# Sequence edits in a minibinder against the Obg OCT domain

The target is the OCT domain of the GTPase Obg from Onion yellows phytoplasma.

Target sequence: TLPDNQNTISVIKESDSVFVVSGKQVETFFHRTDFNNEEAVKRFNRILKKIGMEEQLQKQGAKPGDQVKICDRLFYFL

Starting binder sequence: NEPPPSPDEEEEVRSGFAFVPVSAKAGGLPPNEAAANPRMRRLIRQWTRAKRRGDRRRMRRALRRLLRLAQ

Predicted starting complex, target first:
Amino acid sequence: TLPDNQNTISVIKESDSVFVVSGKQVETFFHRTDFNNEEAVKRFNRILKKIGMEEQLQKQGAKPGDQVKICDRLFYFL
Amino acid sequence: NEPPPSPDEEEEVRSGFAFVPVSAKAGGLPPNEAAANPRMRRLIRQWTRAKRRGDRRRMRRALRRLLRLAQ
């Protein structure tokens, strides 16, 4: 009932310290990123910030050091 | 004698936002593995302290080390 640009990002709190992120846009950027390449990871971080991922995670209570699952990988949220 | 920071590194440090890969393995990893890694915990603590103090140089160093350790 709240249609906005945030419909491309879904954040679900799986536990006190683990969050699951999904969405077609996020998953598309995920699959285009070579996570063995430091520059590509930095670009992925910029894209996630631009689409509001940081705000969504903070709204759900995420703190530095918590884990975020995107597709089949885990990340530290800083 | 340090190399100058790139524009991308300056922006990451200034914004204070980053995701660091935990592992290359797919699927649900146990959460206690991340909590039991003392090097990751120490680096995250260093980054958090540097961010609070506005120390961009130390933030950059901690982030670089976190990214390398996560590989």
């Amino acid at each position: 009932t709240l249609p906005d640009n945030q419909n491309t990002i879904s954040v679900i709190k799986e536990s006190d310290s683990v969050f699951v992120v999904s969405g077609k846009q996020v998953e598309t950027f995920f699959h285009r990123t070579d996570f063995n390449n430091e520059e590509a990871v930095k670009r992925f971080n910029r894209i996630l910030k631009k689409i509001g991922m940081e705000e969504q995670l903070q709204k759900q209570g995420a703190k530095p050091g918590d884990q975020v699952k995107i597709c089949d990988r885990l990340f530290y949220f800083l | 004698n340090e190399p100058p920071p790139s524009p991308d590194e300056e922006e990451e440090v200034r914004s204070g936002f980053a995701f660091v890969p935990v592992s290359a393995k797919a699927g649900g990893l146990p959460p206690n593995e991340a909590a039991a890694n003392p090097r990751m915990r120490r680096l995250i603590r260093q980054w958090t302290r540097a961010k609070r103090r506005g120390d961009r140089r130390r933030m950059r160093r901690a982030l670089r080390r976190l990214l390398r350790l996560a590989q």

All structures here are model-generated, and the binding effects are predicted from them rather than measured.

## 1. L29E, L66R and L67V

The starting binder is the first parent. Its loop residue Leu29 grazes target Leu74, while in helix 4, Leu66 rests against target Leu78 and Leu67 just reaches target Glu38. The L29E/L66R/L67V variant shows essentially unchanged predicted binding, so the parent stays.

Glu29 has no stable partner, Arg66 only brushes target Lys42 and Asn45, and Val67 meets target Glu38. Binder Asp8 also gains contact with target Lys42. Gains and losses may cancel.

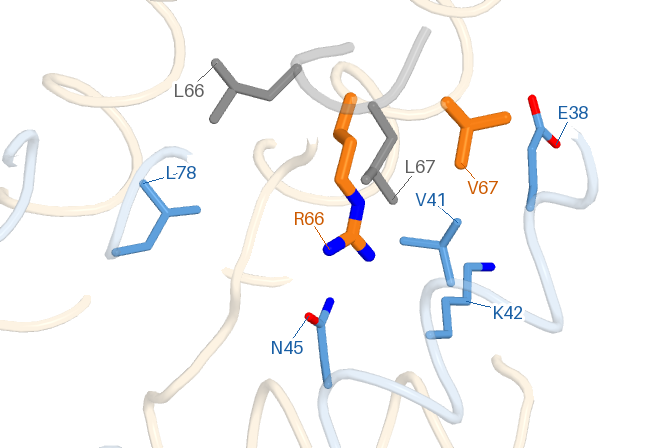
L66R and L67V near target Glu38, Lys42, Asn45 and Leu78, with old side chains gray, new ones orange and target residues blue. Each close-up shows one of several predicted models, with close polar atoms joined by dashes; a bond that most other predictions lack is treated as absent in the text.

## 2. F19L

Phe19, on the binder's strand, hydrogen-bonds through its backbone to target Asn45 and sits among target Leu48, Met53, Leu57, Val68, Phe75 and Phe77. For F19L, the predicted binding verdict is favorable, and the variant becomes the parent.

Leu19 keeps the hydrogen bond and the hydrophobic contacts, apart from target Met53 and Leu57. A smaller aliphatic side chain may fit this pocket with less strain than a rigid ring.

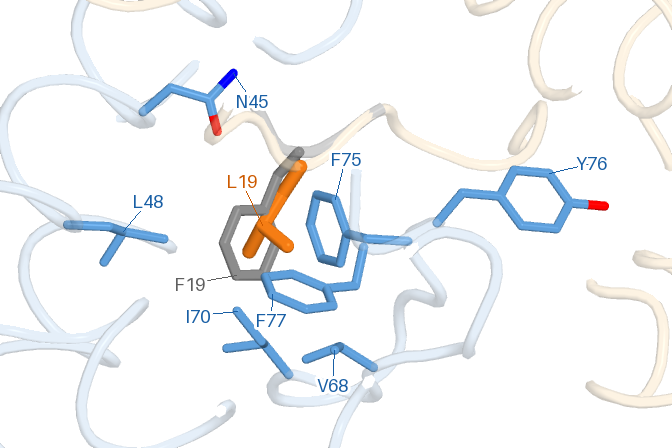
F19L among target Asn45, Leu48, Val68, Phe75 and Phe77.

## 3. E12D, L67S and Q71S

Glu12, in binder helix 1, lies against target Lys42 and Asn45 and hydrogen-bonds to the latter. Binder Leu67 lightly touches target Lys42, and the terminal Gln71 skims target Asn36 and Glu38. With E12D, L67S and Q71S, modelled binding comes out about equal to the parent's, and the edits are dropped.

Asp12 forms a salt bridge with target Lys49, perhaps offsetting the contacts it gives up, while neither serine engages steadily. Binder Phe17 trades contact with target Leu48 for a backbone hydrogen bond to Lys49, and binder Asn32 hydrogen-bonds to target Ser17.

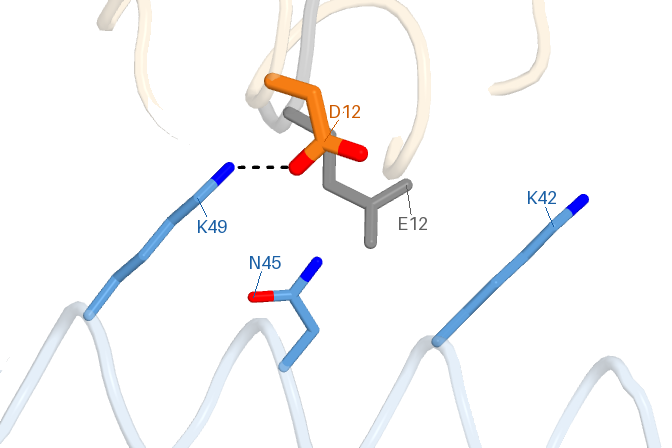
E12D beside target Lys42, Asn45 and Lys49.

## 4. D8T, N32Y and W47I

Binder Asp8, in helix 1, contacts target Lys42 and forms a salt bridge with target Arg46. Asn32, in helix 2, grazes target Val18 and Gln67, and Trp47, in helix 3, leans on target Leu78. For the D8T/N32Y/W47I variant, the interface is predicted to bind far worse, and the parent is kept.

The variant cannot be placed reliably on the target, so its contacts are unknown. Removing a charge pair and a broad aromatic surface together could be costly, but no single edit can be blamed.

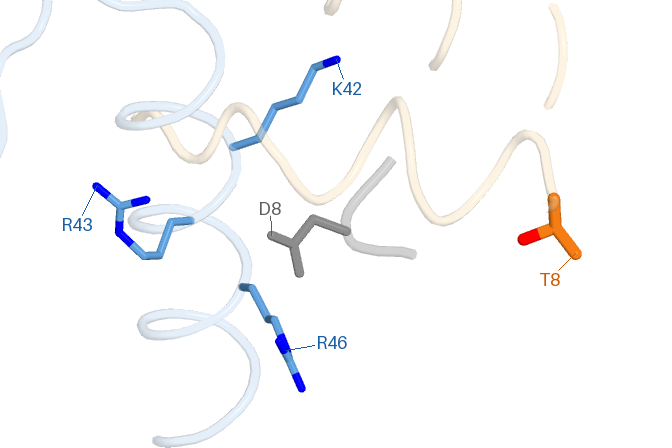
D8T near target Lys42, Arg43 and Arg46, with the variant superimposed on the parent's pose.

## 5. Q71Y

The binder's last residue, Gln71, makes only glancing contact with target Asn36 and Glu38. The Q71Y variant shows about the same computed binding and is not retained.

Tyr71 lies against both residues and hydrogen-bonds to the backbone of target Phe35. Elsewhere, binder Ala24 gains a backbone hydrogen bond to target Arg73, and binder Thr48 meets target Pro64. The contacts do not explain why these additions bring no benefit.

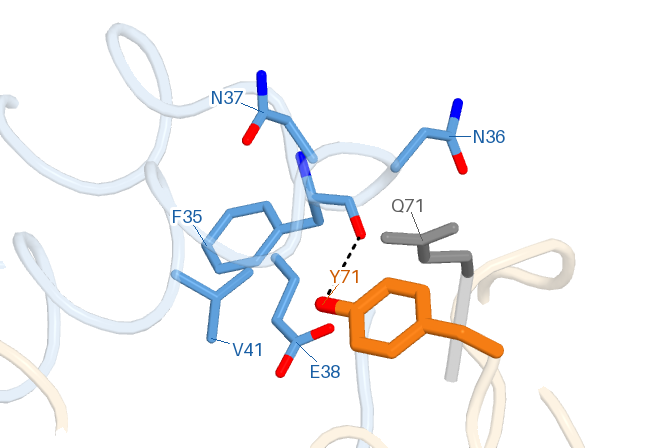
Q71Y beside target Phe35, Asn36 and Glu38.

## 6. S15A

Ser15, in binder helix 1, sits against target Lys49. For S15A, the predicted verdict on binding is neutral, and serine stays.

Ala15 makes the same contact, suggesting that the hydroxyl contributes little and that another small side chain serves equally well.

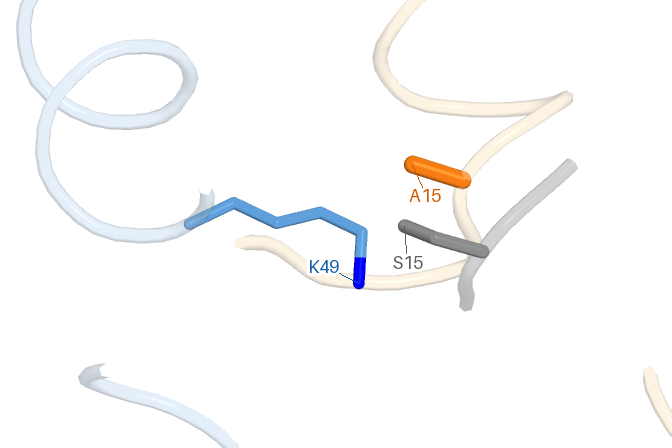
S15A next to target Lys49.

## 7. V20W, M40W and L67K

Binder Val20, on the strand, pairs backbone to backbone with target Tyr76 and touches target Leu78. Met40, in helix 3, rests on the same tyrosine, and Leu67 just reaches target Lys42. With V20W, M40W and L67K, predicted binding comes out roughly level with the parent, which is retained.

Trp20 preserves the valine's interactions, both tryptophans contact target Tyr76, and Lys67 finds no lasting partner. Binder Glu11 gains a salt bridge with target Lys49, while binder Glu12 and Phe17 lose contact with target Lys42 and Leu48, respectively. The surface around Tyr76 seems to accept extra bulk without clearly rewarding it.

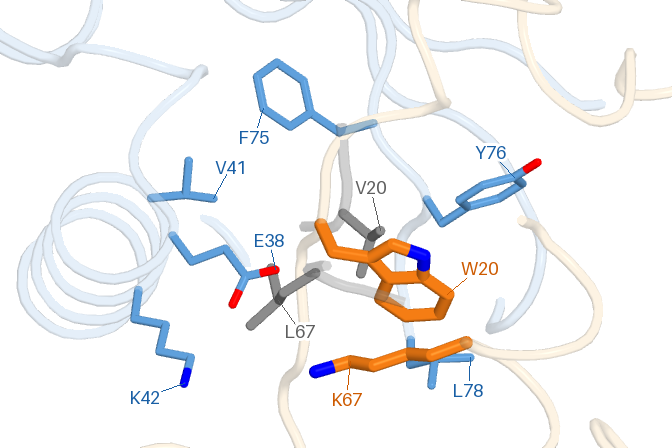
V20W and L67K with target Glu38, Lys42, Tyr76 and Leu78.

## 8. E12P

Binder Glu12 contacts target Lys42 and Asn45, with a hydrogen bond to the asparagine. For the E12P variant, the modelled interface binds much as before, and the edit is set aside.

Pro12 makes no persistent contact with the target, which suggests that the glutamate's interactions are dispensable. Proline usually disturbs helices, but no net penalty appears here.

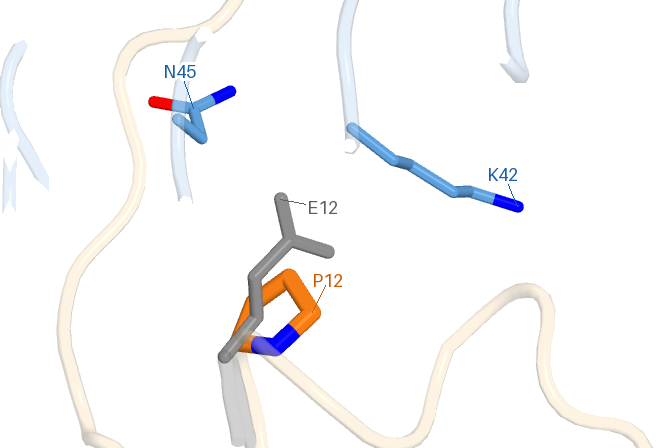
E12P near target Lys42 and Asn45.

## 9. E11R

Glu11, in binder helix 1, only brushes target Lys49. The E11R variant shows no clear change in predicted binding, so the parent stands.

Arg11 lies against target Arg46, bringing positive charges together, and binder Asp8 loses its salt bridge to that residue. The new packing may compensate, or charge pairing here may count for little.

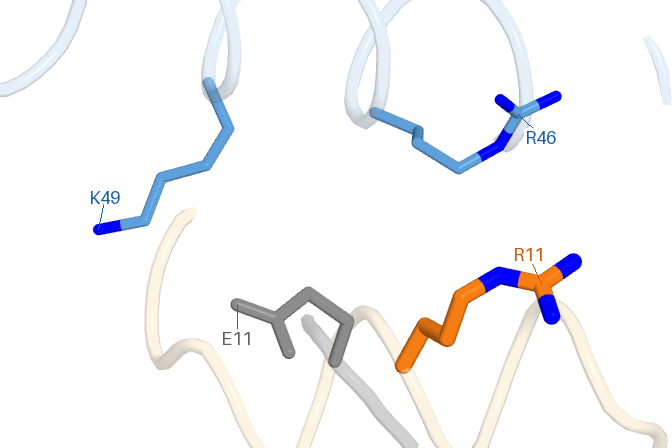
E11R beside target Arg46 and Lys49.

## 10. G27Q

Gly27 lies in a binder loop and has no consistent contact with the target. For G27Q, the computed binding verdict is favorable, and the edit joins F19L in the parent.

Gln27 lies along target Arg73 and Leu74 and hydrogen-bonds to the Leu74 backbone. Its length and amide group probably let the loop extend the binder's hold on this target strand, which glycine has no side chain to reach.

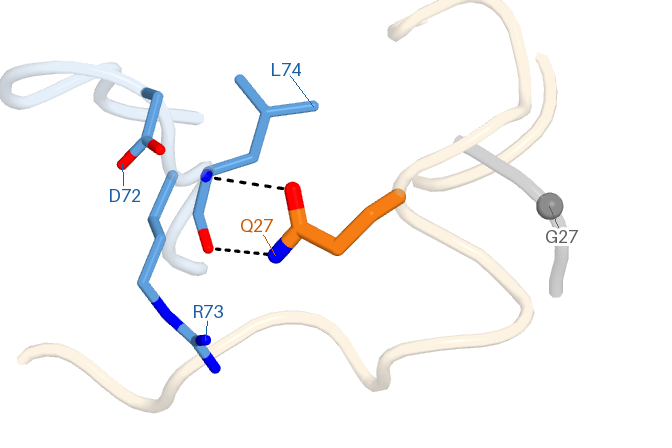
G27Q near target Asp72, Arg73 and Leu74, with the previous binder superimposed on the new pose.

## 11. E12Q

In the new parent, Glu12 still touches target Lys42 and Asn45 and hydrogen-bonds to Asn45. With E12Q, expected binding comes out about equal to the parent's, and glutamate remains.

Gln12 keeps the packing without the hydrogen bond, and binder Leu19 loses contact with target Leu48. As with proline, the result implies that position 12 needs neither the charge nor that bond.

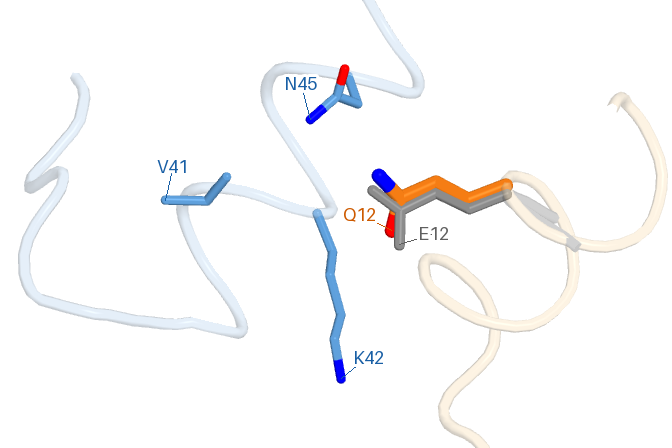
E12Q with target Val41, Lys42 and Asn45.

## 12. L19Y, P31H and W47F

Binder Leu19 occupies the pocket of target Leu48, Val68, Phe75 and Phe77. Pro31, in helix 2, touches target Val18 and makes a backbone hydrogen bond to target Gln67. Binder Trp47 rests on target Leu78 and hydrogen-bonds to its backbone. For the L19Y/P31H/W47F variant, the interface is predicted to bind worse, and the edits are discarded.

Tyr19 leaves target Val68, reaches target Met53 and Leu57, and hydrogen-bonds to the backbone of target Glu54. His31 adds contact with target Leu74, while Phe47 keeps its packing but lacks the indole hydrogen bond. Binder Ser6 loses a hydrogen bond to target Glu39, and binder Asp8 loses contact with target Lys42 and Arg43. Pocket crowding and the lost bonds are plausible causes, though the edits are not separated.

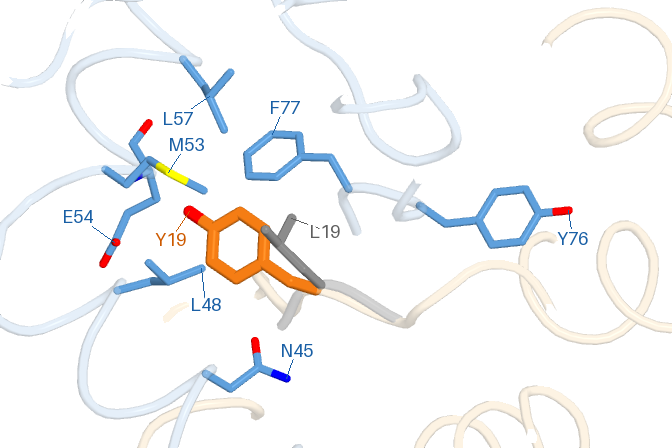
L19Y among target Asn45, Leu48, Met53, Glu54, Leu57 and Phe77.

## 13. I44W

Ile44, in binder helix 3, nestles against target Pro64, Gly65, Tyr76 and Leu78. The I44W variant shows reduced predicted binding and is not carried forward.

Trp44 retains only target Pro64 and Leu78. Farther away, binder Ser6 loses its hydrogen bond to target Glu39, and binder Leu19 parts from target Leu48. The indole is probably too large for this site and may shift the binder's seating.

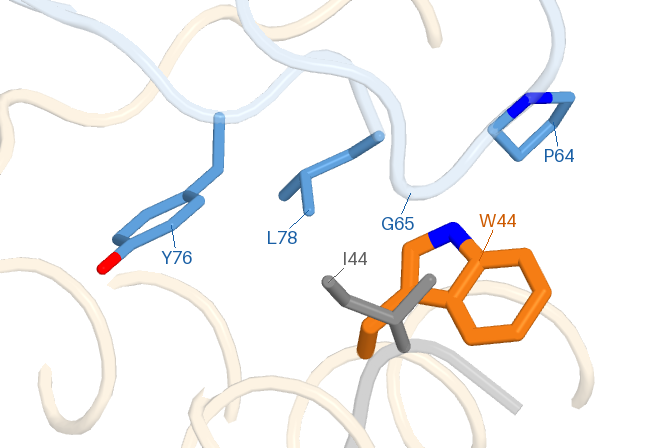
I44W with target Pro64, Gly65, Tyr76 and Leu78.

## 14. A35N

Ala35, in binder helix 2, is in marginal contact with target Gly65, Gln67 and Tyr76. For A35N, the modelled binding verdict is neutral, leaving the parent in place.

Asn35 settles against target Gln67 without gaining a hydrogen bond, so its polar group may earn little in return for the water it displaces.

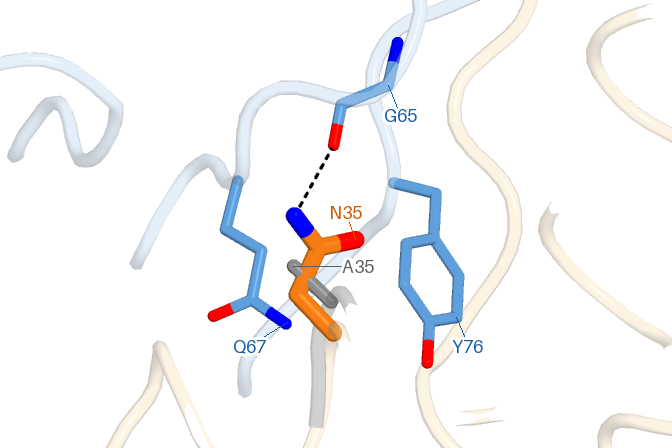
A35N near target Gly65, Gln67 and Tyr76.

## 15. L66M

Leu66, in binder helix 4, contacts target Leu78. With L66M, predicted binding comes out stronger than for the parent, and the edit is adopted.

Met66 has the same partner, and the contact changes lie elsewhere. Binder Ala35 meets target Tyr76, and binder Arg41 hydrogen-bonds to the backbone of target Gly65. Binder Pro31 and Ala34 lose backbone hydrogen bonds to target Gln67 and Tyr76, respectively, and binder Ile44 leaves target Pro64. Flexible methionine may let the helices settle differently, but this mixed exchange does not clearly explain the gain.

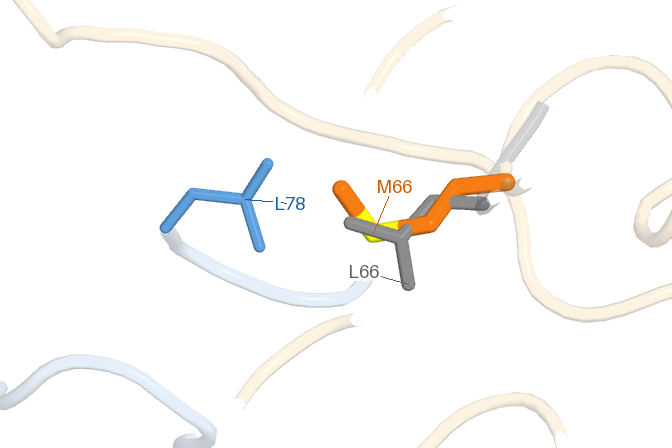
L66M next to target Leu78.

## 16. E12I, N32D and L63F

Binder Glu12 contacts target Lys42 and Asn45, hydrogen-bonding to the latter. Binder Asn32 now has no regular partner, and Leu63, in helix 4, grazes target Leu78. For the E12I/N32D/L63F variant, the interface is predicted to bind better, and all three edits enter the parent.

Ile12 keeps the packing without the hydrogen bond, Asp32 brushes target Gln67, and Phe63 lies against target Lys42. Binder Ala18 gains contact with target Leu78, and binder Pro31 recovers its bond to target Gln67. Ile12 and Phe63 may together cover the lysine's hydrocarbon stem, although the credit belongs to the set.

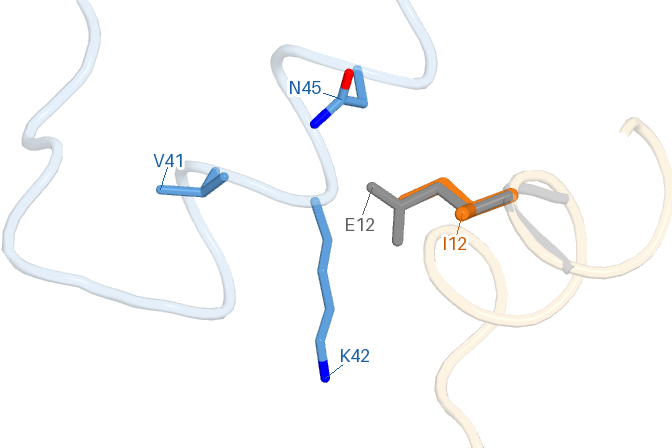
E12I beside target Val41, Lys42 and Asn45.

## 17. I44L

Binder Ile44 now touches target Gly65, Tyr76 and Leu78. The I44L variant shows practically unchanged computed binding, so isoleucine stays.

Leu44 gives up target Gly65 but, unlike tryptophan, holds both Tyr76 and Leu78. Moderate size appears to matter more here than where the side chain branches.

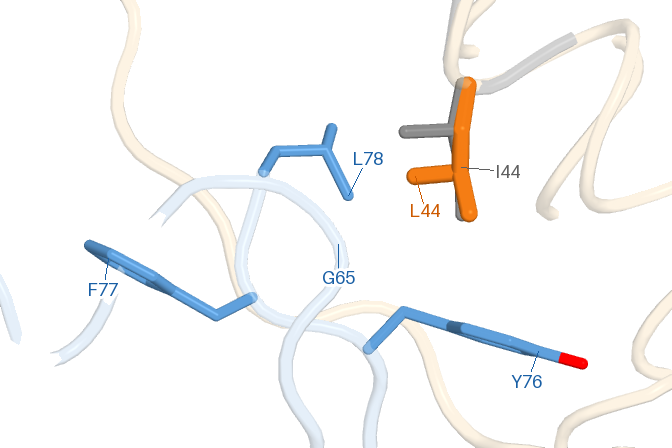
I44L with target Gly65, Tyr76 and Leu78.

## 18. L19F

This edit restores the starting residue where binder Leu19 contacts target Leu48, Val68, Phe75 and Phe77. For L19F, the predicted binding verdict is unfavorable, and leucine is kept.

Phe19 additionally reaches target Met53, Leu57 and Ile70, but neighboring binder Val20 loses contact with target Leu78. The ring may fill the pocket at the expense of the strand's fit. As in step 2, the residue with more extensive contacts fares worse.

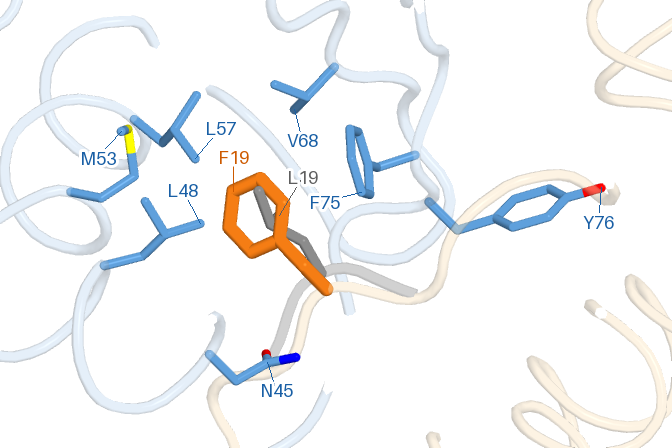
L19F among target Leu48, Met53, Leu57, Val68 and Phe75.

## Final design and target preferences

The best design is the step 16 variant, carrying E12I, F19L, G27Q, N32D, L63F and L66M. Its predicted binding is far better than that of the start, and its interface is modelled with confidence.

Final binder sequence: NEPPPSPDEEEIVRSGFALVPVSAKAQGLPPDEAAANPRMRRLIRQWTRAKRRGDRRRMRRAFRRMLRLAQ

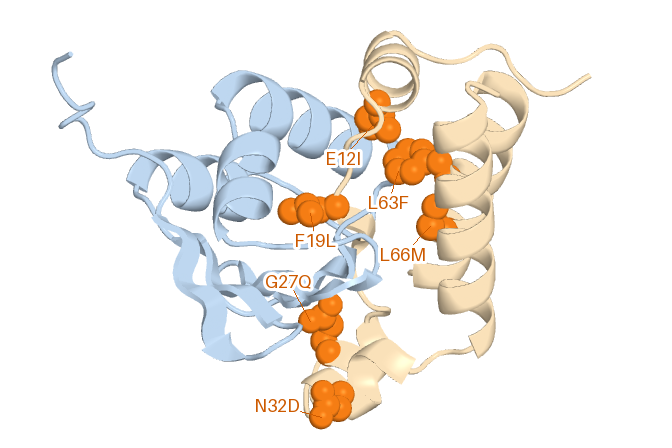
The final complex, with the target pale blue, the binder pale orange and side chains that differ from the start as orange spheres.

The predictions favor an interface centered on binder residues 17 to 22. Ala18, Val20 and Val22 pair their backbones with target Leu78, Tyr76 and Leu74, while binder Phe17 and Leu19 cover the hydrophobic patch around target Leu48 and Phe77. Position 19 prefers leucine to phenylalanine in both backgrounds tested. A glutamine at binder position 27 extends the interface to target Arg73 and the Leu74 backbone.

Around target Tyr76 and Leu78, the favored binder residues are a medium aliphatic side chain at 44 and methionine at 66, alongside Met40 and Trp47. On the target's helical face, binder Asp8 and Glu9 pair with target Arg46 and Lys42. Nonpolar residues at binder positions 12 and 63 appear to suit that lysine, although they are tested only together with N32D. Binder positions 11, 12, 15, 35, 67 and 71 tolerate substitution.

The predictions argue against aromatic rings at binder position 19 and tryptophan at 44. Replacing binder Trp47 or Asp8 also calls for caution, since every variant that does so is predicted to bind worse, though always with other edits present.